# Redesigning a minibinder against a Nitrosopumilus Roadblock/LAMTOR2 domain-containing protein

Target sequence: MEVKQMCLYDEICKKMSNLPGINFAVMINNRGRKISECKSRSIPLETDEKKLEMLFMETTLDMSMRKEFDNSFGKISAIVSFRENTTMITIPHQEDLMLLSVEPGFDHNKIVQTAYGYLTTRLQEKSLIEIPQVA

Starting minibinder, 79 residues: SAYEASVARAKRIHERYRAILSAKQRAVLADNYEIVLDQLESFKDDPETLREIVRYFRKLLRRRYGDVGDDDDDDDDDD

The predicted pose of the binder on its target:
């Protein structure tokens, strides 16, 4: 099960990284560790792997702290951080997180909708393939 | 060791906030604390990263729940 999900995450990260404006796409588990990653071939960001590991931990901790308000406001669908040189988007999925780095000025709402489309459709389709259809 | 010192600092931060938080807030704090401990273990041979992890944990909690204790706002205190 987890191996199949990691293969799906690898495919989804690849698809996201090919969208216009995306520098990289990463899936991060609930312990703050990268489990899948794809960097854009056309507009990659220079990567300091140690800094990225810290960013993954920080993203996970921040999302976990926000759970305090889930009973009041519902679960978070996305967090968007507008930085001078990048837009960071965090999208929760199950116990994991998708983290995207996006060039400034791209439509973050469309990117979020596209990400949910991939996460829902791809993982849903994979689950249907594994579950026998009943007449 | 730098690892043992960092764990002790994270534990003190955790204890300070746990003392003033509600039961619901404590559950969230406990989850974060466990993530911090796991991250410290992963970087146990990297003292600078260990310090950065603890500093971020303190900063995160300070921003969310405010300062605990007194006016220890000197962020360059030796840990």
């Amino acid at each position: 099960m987890e191996v199949k999900q990691m293969c799906l995450y690898d495919e989804i990260c690849k698809k996201m990284s090919n969208l216009p404006g995306i520098n990289f796409a990463v899936m991060i588990n609930n312990r703050g560790r990268k489990i899948s990653e794809c960097k854009s071939r056309s507009i990659p960001l220079e990567t300091d792997e140690k800094k990225l590991e810290m960013l993954f931990m920080e993203t996970t901790l921040d999302m976990s702290m926000r759970k305090e308000f889930d009973n009041s406001f519902g679960k978070i669908s996305a967090i968007v951080s507008f930085r001078e040189n990048t837009t960071m988007i965090t999208i929760p999925h199950q116990e994991d997180l998708m983290l995207l780095s996006v060039e400034p000025g791209f439509d973050h709402n469309k990117i979020v909708q596209t990400a949910y489309g991939y996460l829902t459709t791809r993982l849903q389709e994979k689950s249907l393939i594994e579950i026998p259809q009943v007449a | 060791s730098a690892y043992e010192a960092s764990v002790a600092r994270a534990k003190r931060i955790h204890e300070r906030y746990r003392a003033i938080l509600s039961a619901k807030q404590r559950a969230v704090l406990a989850d974060n604390y466990e993530i911090v401990l796991d991250q410290l273990e992963s970087f146990k041979d990297d003292p600078e990263t260990l310090r950065e992890i603890v500093r971020y944990f303190r900063k995160l909690l300070r921003r969310r729940y405010g300062d605990v204790g007194d006016d220890d706002d000197d962020d360059d205190d030796d840990d």

The site on this Roadblock/LAMTOR2 protein was mostly helical. The target's Met54, Met57, Leu61 and Met65 formed a hydrophobic strip, with Lys50 and Glu53 at one end, Glu68 and Phe69 at the other, and a loop bearing Arg31 and Arg33 alongside. The binder met this surface with its second and third helices and the loop between them.

All structures and effects described here are computational predictions, untested by experiment. Each trial altered the best design so far, called the template, and was compared with it.

## Trial 1: glutamine 39 to asparagine

In the glutamine 39 to asparagine variant, predicted recognition of the target was improved over the starting design. Both amides, on binder helix 2, hydrogen bonded to the backbone of target Arg31 and lay against target Met57, although binder Tyr56 lost its own contact with that methionine. Asparagine is one carbon shorter and may hold the same bond with less flexibility, but the contacts alone did not explain the gain. The variant became the template.

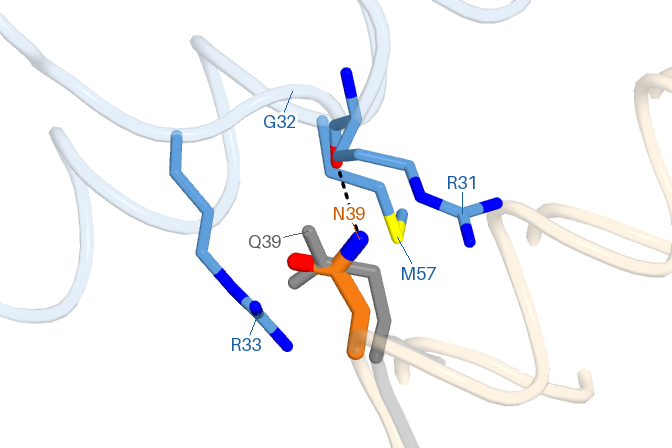
Glutamine 39 (old side chain, gray) to asparagine (new, orange), with target Arg31, Gly32, Arg33 and Met57 in blue. Dashes in these pictures mark polar contacts in a single prediction; the text follows the consensus of the predictions, so the two can differ.

## Trial 2: leucine 60 to alanine

With leucine 60 changed to alanine, modelled binding was reduced. Leucine had reached from helix 3 to target Leu61 and Met65, whereas alanine reached only the methionine, which binder Tyr65 also ceased to touch. A lone methyl group probably covered too little of the hydrophobic strip. Leucine stayed.

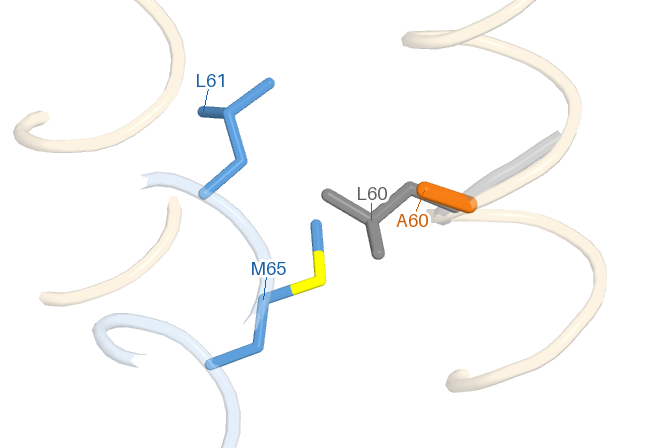
Leucine 60 to alanine, beside target Leu61 and Met65.

## Trial 3: isoleucine 53 to phenylalanine

The isoleucine 53 to phenylalanine variant was expected to lose a great deal of affinity. Either residue on helix 3 rested against target Met54 and Met57, and new contacts even appeared, from binder Ile35 to target Thr60 and from binder Glu52 to target Met54. Added contacts need not mean a better fit, and the rigid ring may have been too bulky here. The change was dropped.

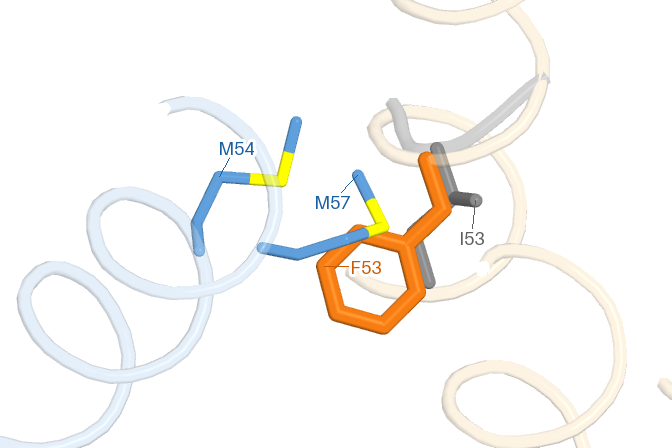
Isoleucine 53 to phenylalanine, with target Met54 and Met57.

## Trial 4: asparagine 39 to valine

The asparagine 39 to valine variant showed greatly reduced computed binding. Valine preserved the contact with target Met57, but its hydrocarbon side chain could not hydrogen bond to the backbone of target Arg31. Both amides tried here had made that bond, suggesting that it was an important tie to the target's loop. Asparagine was retained.

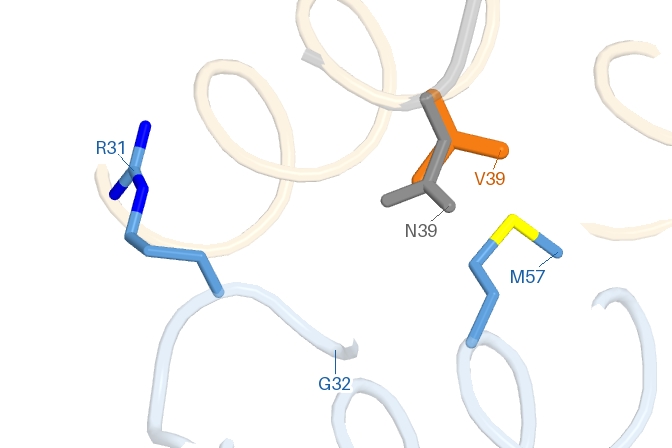
Asparagine 39 to valine, near target Arg31, Gly32 and Met57.

## Trial 5: valine 36 to tryptophan and isoleucine 53 to tryptophan

In the variant taking both valine 36 and isoleucine 53 to tryptophan, predicted recognition was far poorer than in the template. Binder Val36 had touched target Leu61 from helix 2, and binder Ile53 had touched target Met54 and Met57. The variant could not be placed reliably on the target, so its contacts were unknown, and this trial alone could not divide the blame. Neither change was kept.

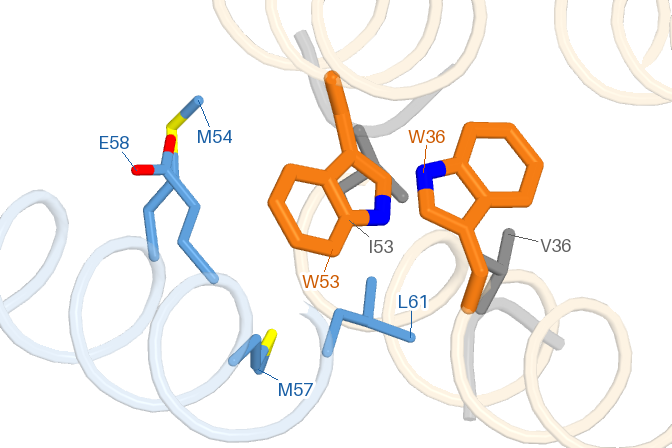
Valine 36 and isoleucine 53 to tryptophan, with target Met54, Met57, Glu58 and Leu61.

## Trial 6: isoleucine 53 to tryptophan

With isoleucine 53 to tryptophan applied alone, predicted binding was sharply reduced. Again no trustworthy arrangement of the complex emerged. This change was therefore damaging by itself, while the effect of tryptophan at position 36 remained unresolved. Together with the phenylalanine result, it pointed to limited room beside the target's two methionines. The template stood.

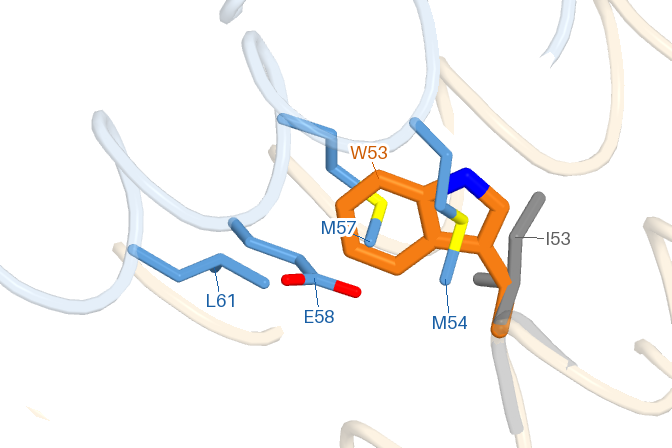
Isoleucine 53 to tryptophan, laid onto the earlier design's pose, with target Met54, Met57, Glu58 and Leu61.

## Trial 7: valine 28 to isoleucine

The valine 28 to isoleucine variant was predicted to gain affinity. In the template, this helix 2 valine leaned only on target Met65; isoleucine kept that contact and also reached target Glu68. Even a glutamate offers nonpolar surface along its stem, and one extra carbon plausibly filled the space beside it. The change was carried forward.

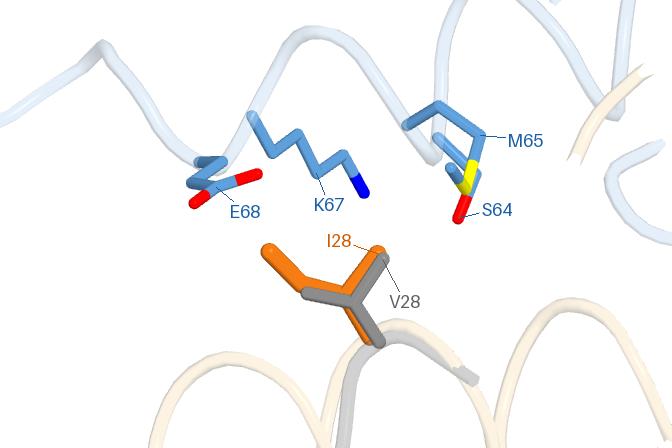
Valine 28 to isoleucine, among target Ser64, Met65, Lys67 and Glu68.

## Trial 8: aspartate 46 to phenylalanine

The aspartate 46 to phenylalanine variant showed much weaker modelled binding. Aspartate, in the binder's loop, had formed a salt bridge with target Lys50. Phenylalanine instead lay against target Lys50, Lys51 and Met54, while binder Asp38 gained a backbone hydrogen bond to target Arg33. The loss could have reflected the missing charge, a large hydrophobic ring ill suited to this loop, or both. Aspartate stayed.

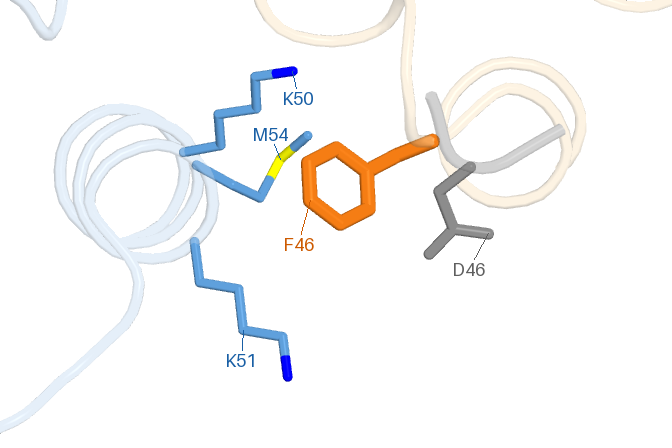
Aspartate 46 to phenylalanine, with the old binder laid onto the new pose beside target Lys50, Lys51 and Met54.

## Trial 9: threonine 49 to phenylalanine and isoleucine 53 to alanine

In the variant combining threonine 49 to phenylalanine with isoleucine 53 to alanine, computed recognition was improved. Threonine had only grazed target Lys50 and Met54, whereas phenylalanine settled against target Glu53 and Met54. One turn along helix 3, alanine gave up target Met54 but kept Met57. Elsewhere, binder Asp31 gained a salt bridge to target Arg31, and binder Ser42 and Tyr56 gained hydrogen bonds to target Arg33 and Asp62, respectively.

Moving bulk along the helix may have seated the binder better, but neither change was tried alone, so the credit belonged to the pair. Both entered the template.

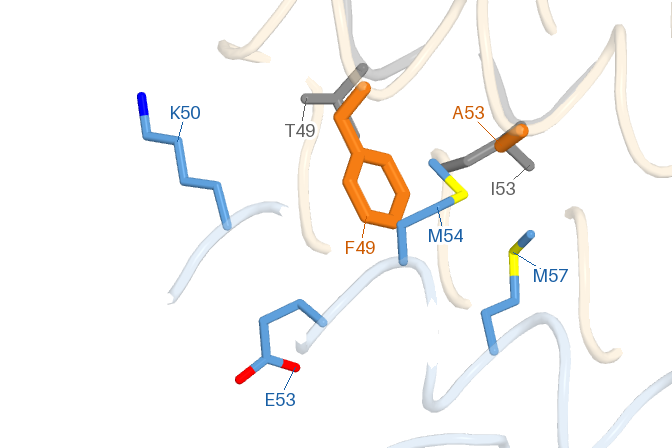
Threonine 49 to phenylalanine and isoleucine 53 to alanine, with target Lys50, Glu53, Met54 and Met57.

## Trial 10: leucine 60 to tyrosine

With leucine 60 changed to tyrosine, binding was predicted to weaken. Tyrosine kept the contact with target Met65 but left target Leu61 to touch and hydrogen bond to target Asp62. Binder Tyr56 lost its bond to that same aspartate, so the variant apparently traded one hydrogen bond for another while sacrificing hydrophobic packing. Leucine was retained.

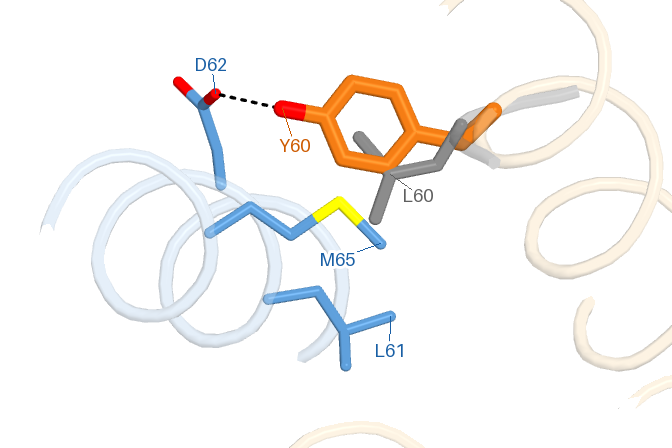
Leucine 60 to tyrosine, beside target Leu61, Asp62 and Met65.

## Trial 11: alanine 53 to valine and arginine 64 to glutamine

The variant with alanine 53 to valine and arginine 64 to glutamine was expected to keep roughly the template's affinity. Valine regained target Met54, and binder Tyr56 regained target Met57. On helix 3, glutamine still touched target Met65 but lost arginine's bond to its backbone and the contact with target Phe69; the salt bridge to target Glu68 became a hydrogen bond. Binder Lys24 also let go of target Glu68, and binder Asp31 of target Arg31. Gains and losses may have cancelled, and the template was unchanged.

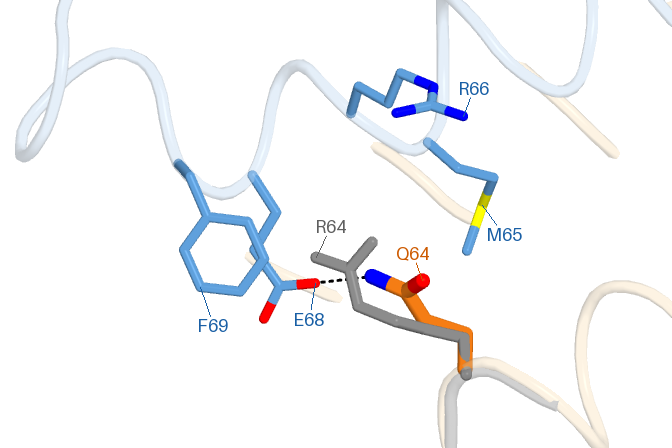
Arginine 64 to glutamine, with target Met65, Arg66, Glu68 and Phe69.

## Trial 12: glutamine 25 to phenylalanine and phenylalanine 43 to lysine

The variant with glutamine 25 to phenylalanine and phenylalanine 43 to lysine, both on helix 2, showed reduced predicted binding. Lysine added a salt bridge to the existing contact with target Glu53, and binder Asp38 gained contacts with target Arg31 and Arg33. However, the new phenylalanine touched target Glu68 without glutamine's hydrogen bond, binder Lys24 lost hold of that glutamate, and binder Asp31 lost its salt bridge. These losses possibly outweighed the gains, though neither change was isolated. Both were discarded.

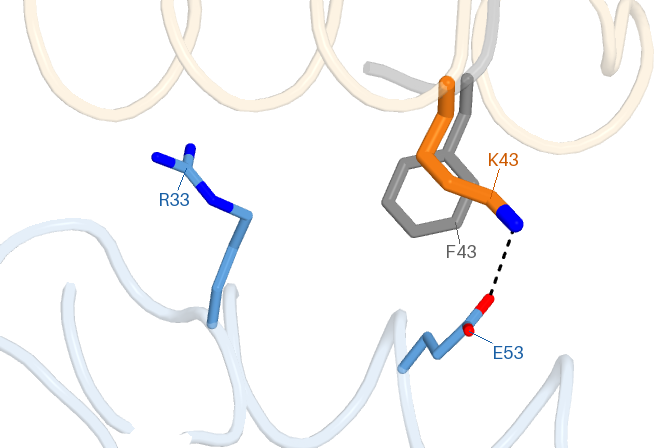
Phenylalanine 43 to lysine, near target Arg33 and Glu53.

## Trial 13: aspartate 46 to asparagine

In the aspartate 46 to asparagine variant, modelled recognition was about equal to the template's. The neutral amide merely brushed target Lys50, and binder Lys24 no longer rested against target Glu68. The salt bridge thus seemed dispensable, implying that phenylalanine had suffered here more from its bulk or hydrophobicity than from lack of charge. The template kept aspartate.

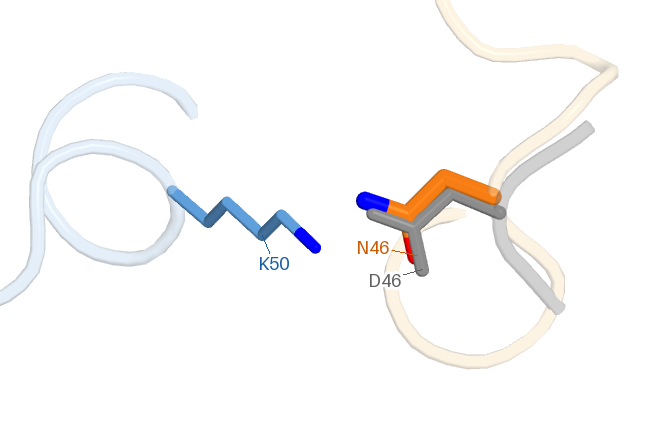
Aspartate 46 to asparagine, beside target Lys50.

## Trial 14: asparagine 32 to serine

With asparagine 32 changed to serine, computed binding was essentially maintained. Asparagine, on helix 2, had contacted target Leu61 and Met65 and hydrogen bonded to target Ser64. The shorter serine scarcely reached any of them, and binder Lys24 lost its packing against target Glu68. The contacts did not explain why this cost so little. Asparagine remained.

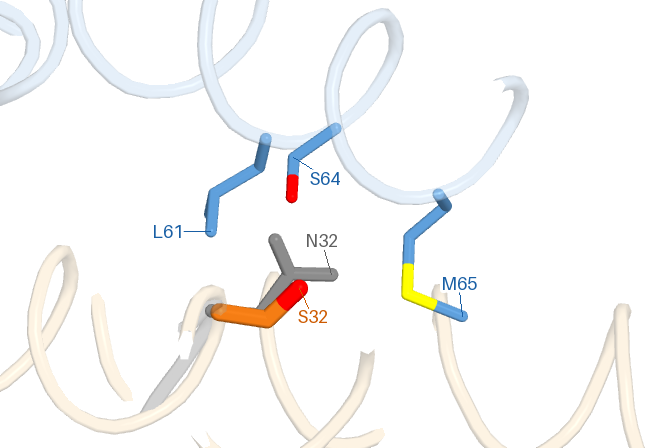
Asparagine 32 to serine, with target Leu61, Ser64 and Met65.

## Trial 15: glutamate 52 to lysine

The glutamate 52 to lysine variant was predicted to retain about the same affinity. Both residues lay against target Met54 from helix 3, and neither made a salt bridge to the target. The contact probably relied on the carbon stem that both possess, leaving charge unimportant. The change was not adopted.

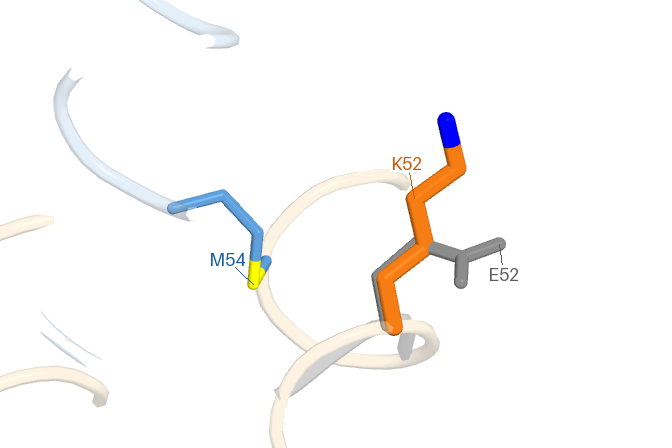
Glutamate 52 to lysine, next to target Met54.

## Trial 16: lysine 24 to arginine and leucine 60 to tyrosine

The variant with lysine 24 to arginine and leucine 60 to tyrosine showed reduced modelled binding. Arginine, on helix 2, kept lysine's contacts with target Glu68 and added a hydrogen bond to the backbone of target Lys67. Tyrosine again left target Leu61 and bonded to target Asp62 in place of binder Tyr56, while binder Asp31 lost a hydrogen bond to target Ser64. Tyrosine, already unfavorable alone, was the likelier cause. Neither change was kept.

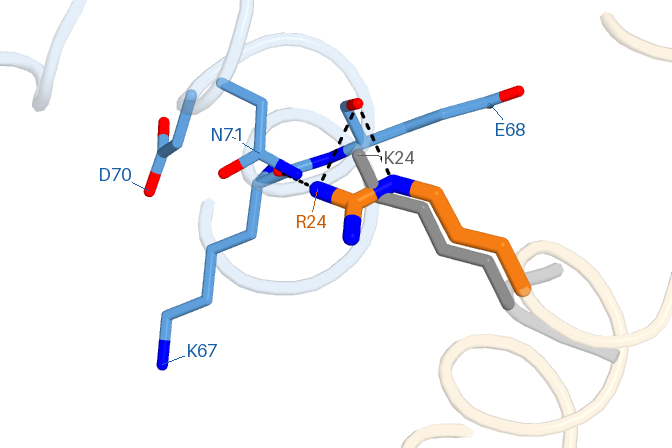
Lysine 24 to arginine, with target Lys67, Glu68, Asp70 and Asn71.

## The final design and what the target favored

The best design, from trial 9, was predicted to bind far better than the start. It carried glutamine 39 to asparagine, valine 28 to isoleucine, threonine 49 to phenylalanine and isoleucine 53 to alanine.

Final sequence: SAYEASVARAKRIHERYRAILSAKQRAILADNYEIVLDNLESFKDDPEFLREAVRYFRKLLRRRYGDVGDDDDDDDDDD

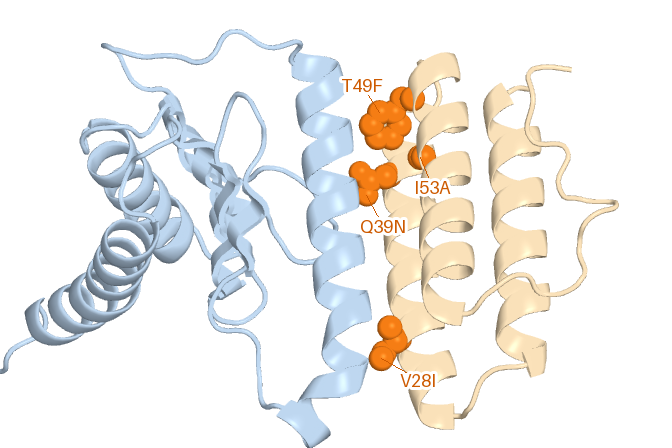
The final complex, with the target pale blue, the binder pale orange and the side chains that differ from the start as orange spheres.

The predictions favored closely fitted hydrophobic cover for the target's strip, supplied by binder residues including Ile28, Ile35, Val36, Tyr56, Leu60 and Leu61. Isoleucine was preferred to valine at binder position 28, and leucine to alanine or tyrosine at 60. Near target Met54 and Met57, the favored pairing was phenylalanine at binder position 49 with a small side chain at 53.

Around the strip, the predictions favored a short amide at binder position 39, bonded to the backbone of target Arg31. Binder Lys24, Gln25, Arg64 and Tyr65 made polar contacts with target Glu68, although their separate contributions were not established. Binder positions 32, 46 and 52 tolerated the polar replacements tried. The changes to avoid most, by these predictions, were large aromatic rings at binder position 53, phenylalanine at 46, and a nonpolar replacement such as valine at 39.